Residue replacements in a minibinder against Dictyostelia small ribosomal subunit protein uS4 N-terminal domain-containing protein

Target sequence: MRPLKYHEQKLLKKTNFQHYRRENQKDVVNIGKFGLKGKEEYSQYTKLVLQYKKVLNEISDLDDKDPVKQKLLNDLADKLYNMGVIDLKQPSELVKVNAASFCRRRAVVMLVKKKFAEHLTQSFGLLSHGHIRIGPEVIQDPALIITRKSEDLLTWVNGSMKKKVQEYNGILDDYDLNN

Starting 65-residue binder: MSEREEFMEEQRELFEEVKEYLEEEAEEDDGDGGRRRRRSRRVIRIFRARLQVMMELMQLINYFQ

Modelled complex:
């Protein structure tokens, strides 16, 4: 086998097969971790986050002492905080936003986080069978993003409580279905 | 008023505040009118781009239930 030519060696050095495999593995892990239907659903999040970051960069290019810059950043931080995407209502959190930030707020993921379910399979079942509501509204969409306000109103539907009460040997109590 | 209408009203109010700041700076700085006009156009473009991304994110996540 003859030695590789310079341009062939340079091409091999530019080809980063291991970085390509790592990025694909991360996407597959995230798709499973967040209960996504596949890469297509995940890419919807990543595409919008890319557009978000472009706008954030344009805002960041404004003068730091410009009150318009601060107004735009504060409103954006307020909206993302209310969605639950960022943990602190302040502009410094805006750069930390990625696709996972939104995916962690999906209903199917939030039910596991809030201990309504032990794992994603059970969480999907609870949603599909209509056992979960936000305030007066039953939710069934696993992709629904749970805002901070909705999180406070997240609870069991009466039917789920009836099953629990019936296991209590036939005494029907008035139970905590109101939230 | 729907959550979408409330959001849009909040954004209109923010836009008017931004316009007031641009006008106030123009009155205080009597220098380069061309510079003021370019800054105003840039800020308005950024505001619109920001609003569009926010609407698309909120629609993707079904925020306006």
């Amino acid at each position: 086998m003859r030695p590789l030519k310079y341009h062939e060696q340079k091409l091999l050095k530019k080809t980063n097969f291991q970085h390509y495999r790592r990025e694909n593995q991360k996407d597959v892990v995230n798709i499973g971790k967040f209960g996504l239907k596949g890469k297509e659903e995940y890419s919807q999040y990543t595409k919008l986050v890319l557009q978000y970051k472009k706008v954030l960069n344009e805002i960041s290019d404004l003068d730091d002492k410009d009150p318009v810059k601060q107004k735009l950043l504060n409103d954006l931080a307020d909206k993302l905080y209310n969605m639950g995407v960022i943990d602190l209502k302040q502009p410094s959190e805006l750069v930390k936003v990625n696709a996972a930030s939104f995916c962690r707020r999906r209903a199917v993921v939030m039910l596991v986080k809030k201990k309504f379910a032990e794992h994603l399979t059970q969480s999907f079942g609870l949603l599909s069978h209509g056992h979960i509501r936000i305030g007066p509204e039953v939710i069934q969409d696993p992709a629904l993003i749970i805002t901070r306000k909705s999180e406070d109103l997240l609870t069991w539907v009466n039917g789920s409580m009836k099953k629990k009460v019936q296991e209590y040997n036939g005494i029907l109590d008035d139970y905590d279905l109101n939230n | 008023m729907s959550e979408r209408e409330e959001f849009m009203e909040e954004q209109r109010e923010l836009f008017e505040e931004v316009k007031e700041y641009l006008e106030e700076e123009a009155e205080e700085d009597d220098g380069d009118g061309g510079r003021r006009r370019r800054r105003s156009r840039r800020v308005i473009r950024i505001f619109r781009a920001r609003l569009q991304v926010m609407m698309e994110l909120m629609q993707l996540i079904n925020y306006f239930q």

All structures and binding effects here were computed, and none was tested by experiment.

Mutant 1. Q11L with L60I was predicted to destabilize the complex severely. In the starting binder, Gln11 on helix 1 hydrogen-bonded to target Asp75, and Leu60 on helix 2 lay against target Gln44, Tyr45 and Leu48. Leucine cannot form that hydrogen bond, and branched isoleucine suits helices less well, but without a reliable pose neither could be singled out.

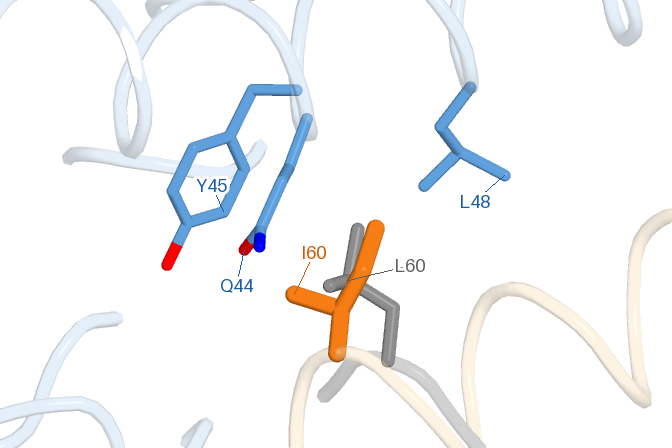
L60I beside target Gln44, Tyr45 and Leu48, with the old side chain gray, the new one orange and target residues blue, as in all close-ups. Dashes in these pictures mark polar contacts in a single prediction; only those that persist from model to model count as bonds in the text.

Mutant 2. Predicted binding by the R50L and V53Y variant fell far behind the running best, still the starting design. Binder Arg50 had lain along target Val55, Ile59 and Leu72 and formed a salt bridge with Asp75, whereas leucine reached only Val55. Binder Tyr53 added target Leu48 to its contacts, but Gln11 lost its bond to target Asp75. Depriving that carboxylate of both partners may have been costly.

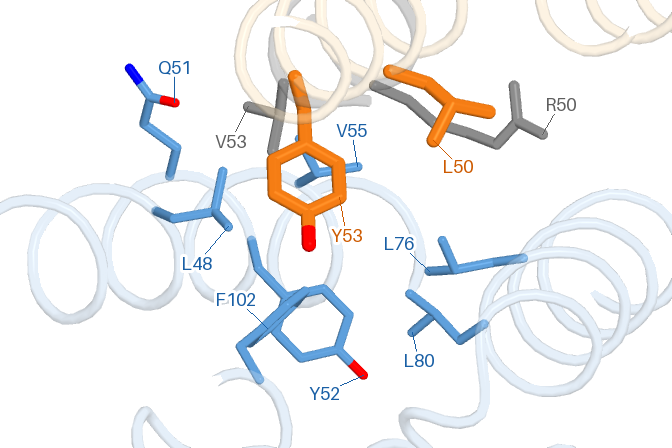
V53Y and R50L with target Leu48, Gln51, Tyr52 and Val55.

Mutant 3. With V18L and F47K, the binder was expected to bind much less strongly. Binder Val18 had touched target Val68, and binder Phe47 had covered target Leu72. The mutant could not be docked with confidence, though a charge facing that nonpolar patch was a plausible cause.

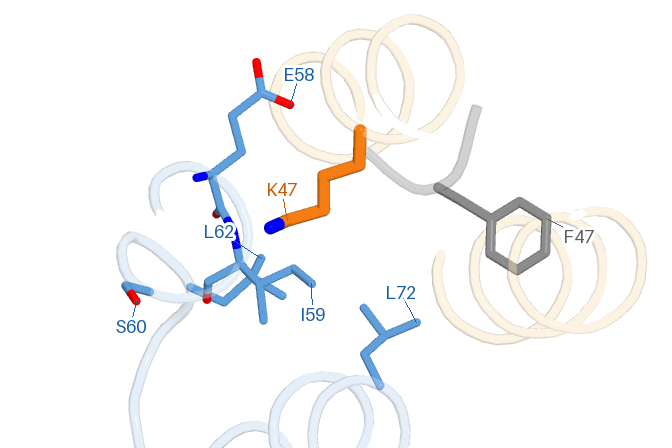
F47K with target Glu58, Ile59, Leu62 and Leu72.

Mutant 4. R50H with I61V stabilized the modelled complex and became the running best. Binder His50 traded arginine's salt bridge for a hydrogen bond to target Asp75 and sat against Leu72 and Leu76, so its compact polar ring apparently suited this mixed site. Binder Val61 kept target Met83 and Ile145 and added Thr147. Binder Leu57 shifted from target Leu48 toward Lys79 and Leu80. The gain could not be divided between the replacements.

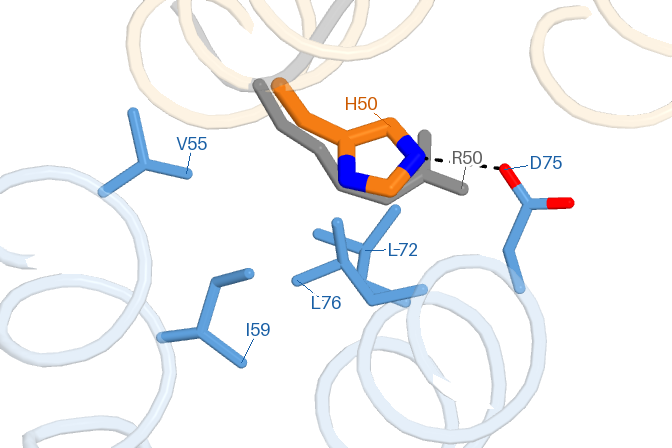
R50H among target Val55, Ile59, Leu72, Asp75 and Leu76.

Mutant 5. Computed binding by the L57W and M58D variant resembled that of the running best. Binder Trp57 retained leucine's contacts with target Leu80, Met83 and Phe102, gave up Lys79 and reached Tyr52 and Leu76, suggesting a roomy hydrophobic pocket. Binder Asp58 formed a salt bridge with target Lys79, which methionine had only grazed, without net benefit.

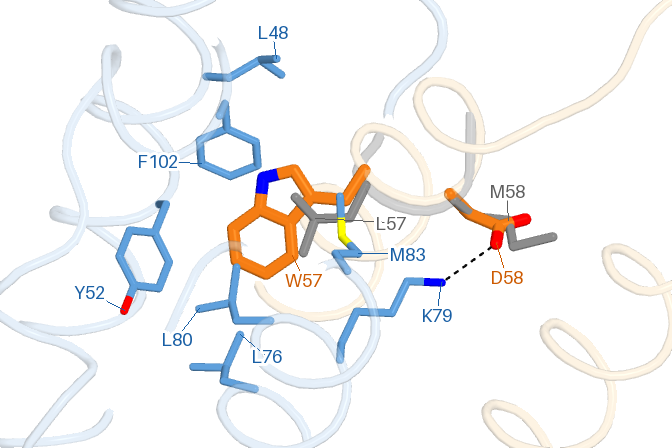
L57W and M58D with target Tyr52, Leu76, Lys79, Leu80, Met83 and Phe102.

Mutant 6. Given E56K and Y63G, the binder was predicted to bind about as strongly. Binder Lys56 stayed against target Leu48 and gained a hydrogen bond to Gln51. In the binder's tail, glycine largely surrendered Tyr63's contacts with target Glu137 and Leu144. Either both changes mattered little or they cancelled.

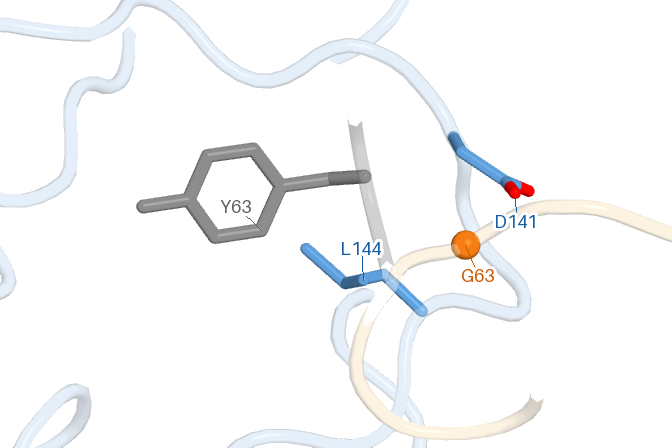
Y63G near target Asp141 and Leu144, with the old binder superimposed on the new pose.

Mutant 7. E56K with L60W destabilized the predicted complex. Binder Lys56 behaved as in mutant 6, which cast suspicion on the tryptophan. In the running best, Leu60 nestled against target Met83, Phe102 and Ile145 and made a backbone hydrogen bond with Ile145. Trp60 reached target Gln44, Tyr45 and Leu48 but lost Met83 and that bond, perhaps because its bulk displaced the helix end.

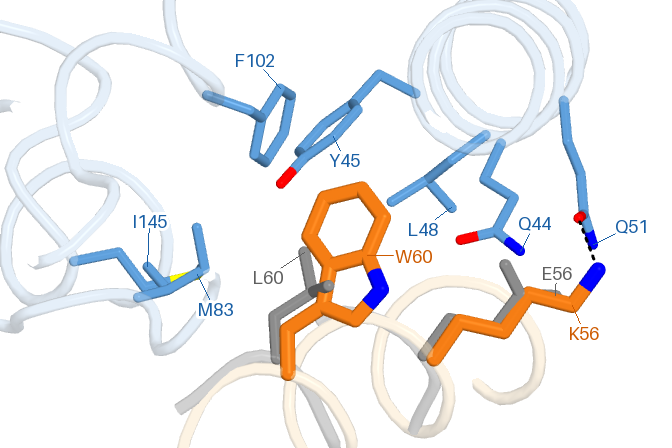
L60W and E56K with target Tyr45, Leu48, Gln51, Met83, Phe102 and Ile145.

Mutant 8. Modelled binding by the E17I and R42H variant was comparable to that of the running best. Binder Ile17 forfeited glutamate's salt bridge with target Lys71, and His42 lost arginine's glancing contacts with target Glu58, Asp61 and Leu62. These interactions seemed dispensable, as exposed charge pairs often are.

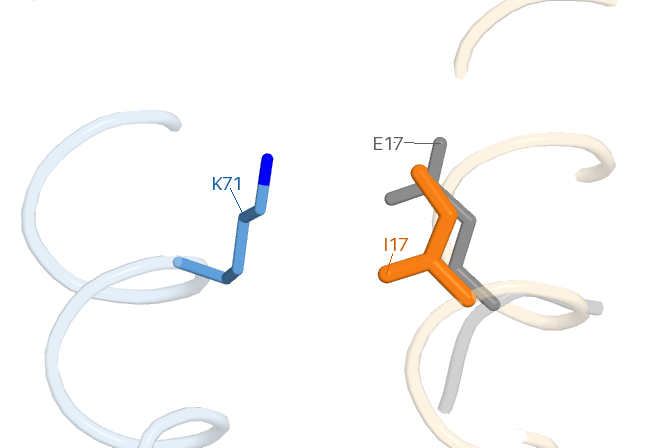
E17I beside target Lys71.

Mutant 9. Carrying R42K and L57K, the binder was expected to bind far more weakly. No trustworthy pose emerged. R42K conserved the charge at a marginal position, so the likelier cause was binder Lys57, which would bury a charge where leucine had met target Leu80, Met83 and Phe102.

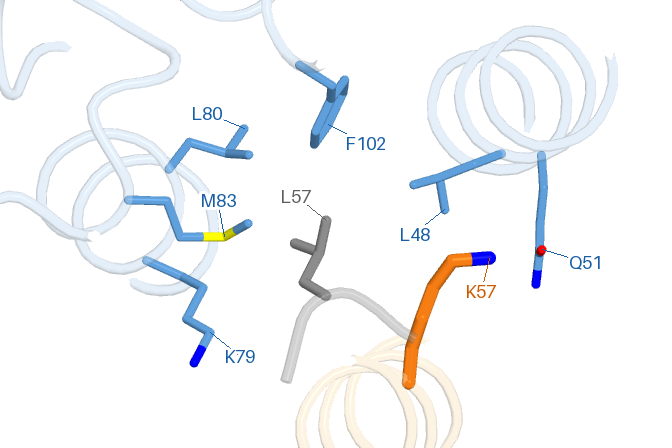
L57K near target Lys79, Leu80, Met83 and Phe102, with the mutant superimposed on the earlier design's pose.

Mutant 10. R42E with M54A left the computed stability essentially unchanged. Binder Glu42 made no lasting contact with the target. Binder Met54 had rested on target Asp75 and Lys79, and alanine kept only Lys79, suggesting that a long side chain was unnecessary there.

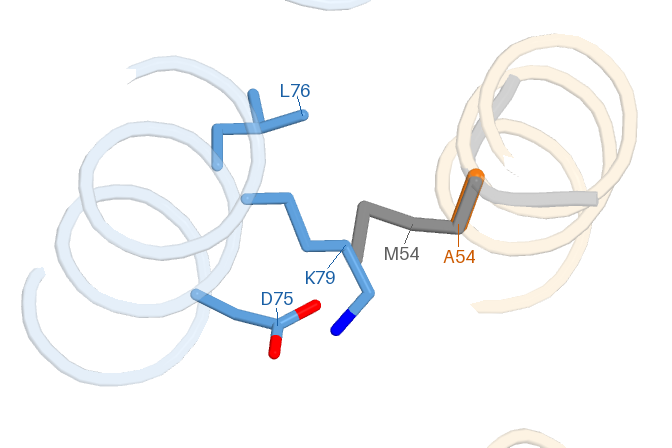
M54A with target Asp75, Leu76 and Lys79.

Mutant 11. Predicted binding by the A49M and L60M variant roughly matched that of the running best. Binder Met49 lay against target Val55 and Glu58, where alanine had only brushed Val55. Flexible Met60 preserved leucine's contacts, including the backbone bond to target Ile145, and added Tyr45 and Leu48. The extra contact brought no evident advantage.

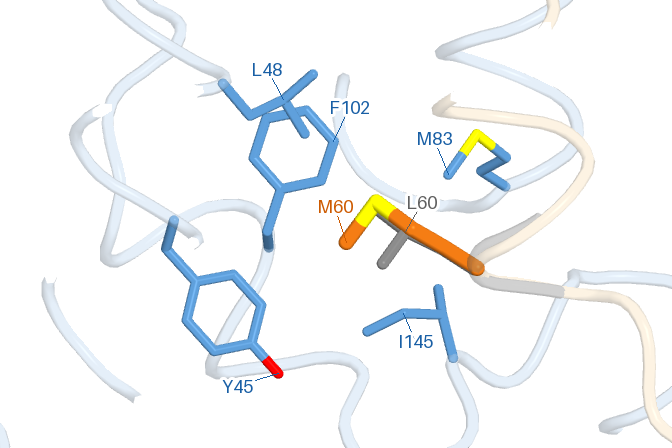
L60M with target Tyr45, Leu48, Met83, Phe102 and Ile145.

Mutant 12. With L14Y and E56I, the binder was predicted to bind less strongly. Binder Ile56 touched target Leu48 as glutamate had. Binder Tyr14 lost leucine's contact with target Lys71 and hydrogen-bonded to Asp75, while binder Gln11 and His50 both lost their bonds to that aspartate. The larger ring may have disrupted a better arrangement.

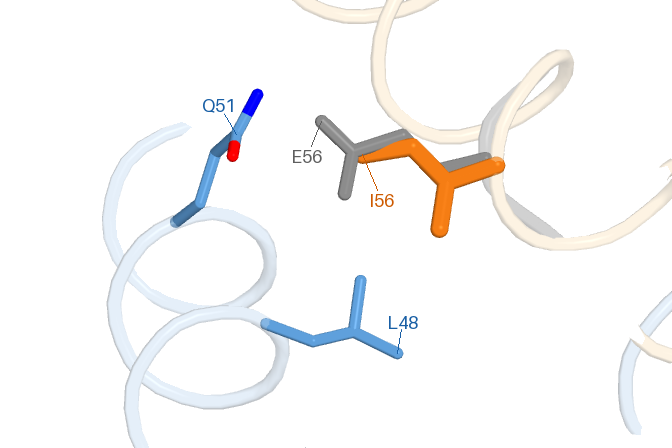
E56I with target Leu48 and Gln51.

Mutant 13. I46L with M54R destabilized the modelled complex. Binder Leu46 added target Ile59 and Leu72 to isoleucine's contacts with Glu58 and Leu62. Binder Arg54 formed a salt bridge with target Asp75 but brought its positive charge close to Lys79, a repulsion that may have outweighed the gains.

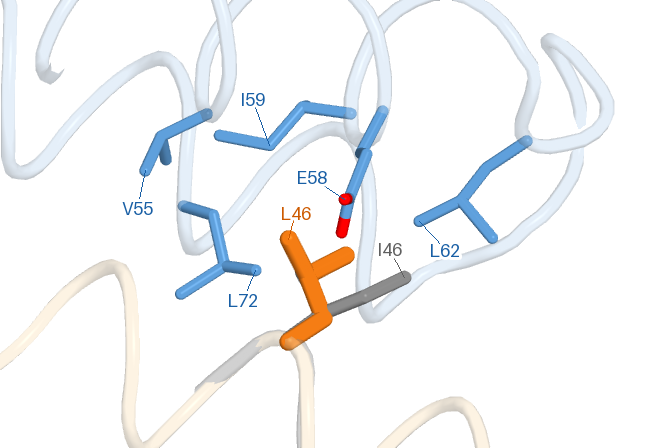
I46L with target Glu58, Ile59, Leu62 and Leu72.

Mutant 14. Computed binding by the L60F and N62H variant was similar to that of the running best. Binder Phe60 exchanged target Met83 and Phe102 for Tyr45 and Leu48 but kept the backbone bond to Ile145. Binder His62, replacing a scarcely engaged asparagine, touched target Ile134 and Leu144 and hydrogen-bonded to Glu137, Ser150 and the Ile145 backbone. Losses elsewhere may have offset these additions.

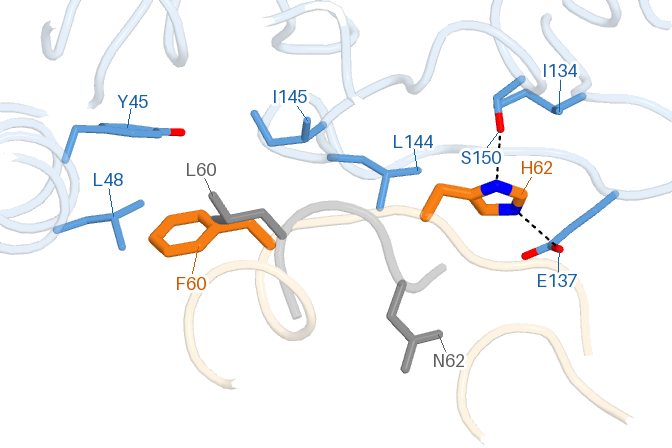
L60F and N62H with target Tyr45, Leu48, Glu137, Ile145 and Ser150.

Mutant 15. Given I46L and A49K, the binder was expected to bind more strongly, and it became the running best. Binder Leu46 again spanned target Glu58, Ile59, Leu62 and Leu72, while Lys49 reached target Glu58 and formed a salt bridge unavailable to alanine. Leu46 made the same contacts in mutant 13, which pointed to Arg54 as the liability there, although leucine's own contribution was never isolated.

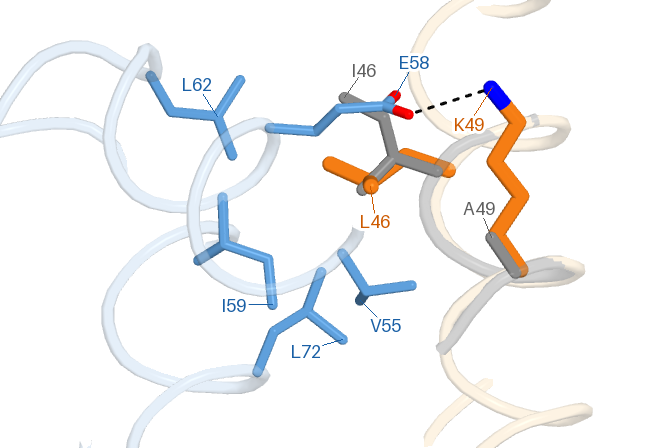
I46L and A49K with target Val55, Glu58, Ile59, Leu62 and Leu72.

Mutant 16. R39M with L60R lowered the predicted stability of the complex. Binder Met39 lost arginine's salt bridge with target Asp66. Binder Arg60 kept the backbone bond to target Ile145, but its side chain left Met83, Phe102 and Ile145 for Leu48, as might be expected of a charge avoiding a hydrophobic site. Either loss could have been responsible.

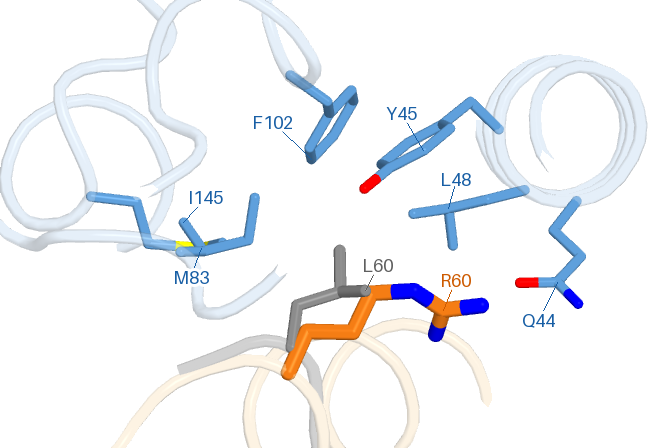
L60R with target Leu48, Met83, Phe102 and Ile145.

Mutant 17. Modelled binding by the H50Y and E56L variant trailed that of the running best. Binder Tyr50 kept histidine's contacts, added target Val55 and Ile59, and hydrogen-bonded to the Leu76 backbone. Binder Leu56 still touched only target Leu48. However, binder Leu14, Leu57 and Leu60 lost target Lys71, Lys79 and Met83, respectively, so the larger ring may have shifted the binder's seating.

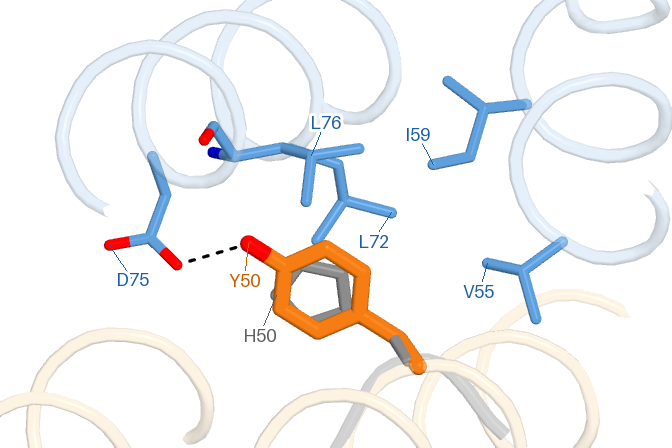
H50Y with target Val55, Ile59, Leu72, Asp75 and Leu76.

Mutant 18. With V18I and Y21I, the binder was predicted to bind more strongly, and both replacements were kept. On helix 1, Ile18 settled against target Val68, which valine had come to only skim. Binder Ile21 retained tyrosine's contacts with target Pro67 and Val68 and added Lys71. This closer nonpolar fit apparently outweighed binder Phe47 leaving target Leu72 and binder Glu25 approaching the like-charged target Asp66.

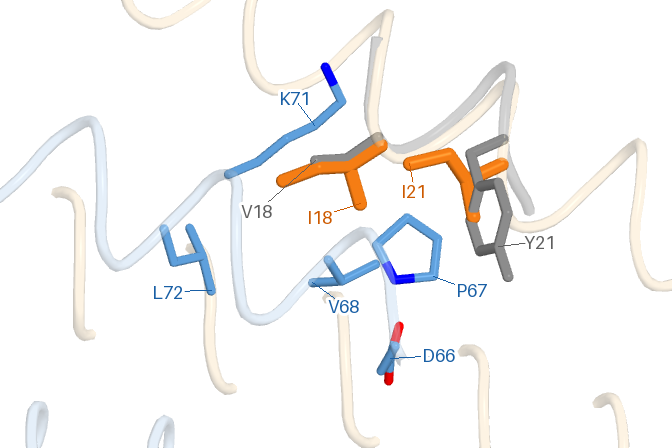
Y21I and V18I with target Pro67, Val68 and Lys71.

Mutant 18 was the best design overall, combining V18I, Y21I, I46L, A49K, R50H and I61V. Its interface was modelled confidently, and its predicted binding far surpassed that of the starting design.

Final binder sequence: MSEREEFMEEQRELFEEIKEILEEEAEEDDGDGGRRRRRSRRVIRLFRKHLQVMMELMQLVNYFQ

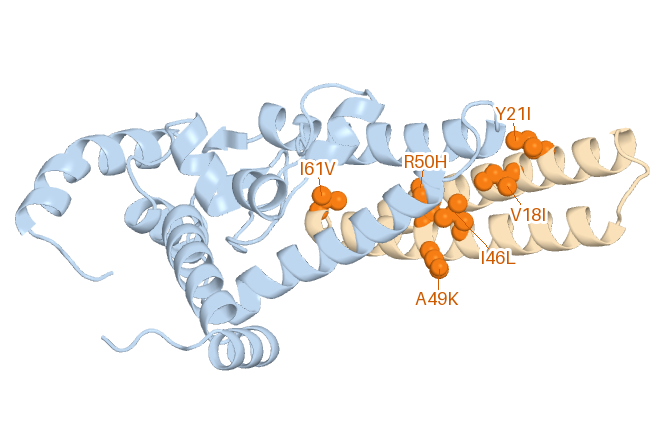
The final complex, with the target pale blue, the binder pale orange and side chains that differ from the start as orange spheres.

Replacements always came in pairs, so preferences at single positions remained inferences. The predictions favored aliphatic binder residues along the target's nonpolar surface: isoleucines at 18 and 21 over Pro67 and Val68, Leu46 against Ile59, Leu62 and Leu72, and Leu57, Leu60 and Val61 around Met83, Phe102 and Ile145. Position 57 also accommodated tryptophan, and position 60 methionine or phenylalanine, both preserving the backbone bond to target Ile145. The favored polar contacts were binder His50 and Gln11 with target Asp75, Lys49 with target Glu58, and possibly Arg39 with target Asp66. Binder positions 17, 42, 58 and 63 appeared permissive.

The predictions disfavored designs with positive charges at binder positions 47, 57 or 60, arginine at 54 beside target Lys79, tryptophan at 60, or tyrosine at 14 or 50, as well as those that removed hydrogen-bond partners from target Asp75. Additional contacts alone did not reliably improve predicted binding.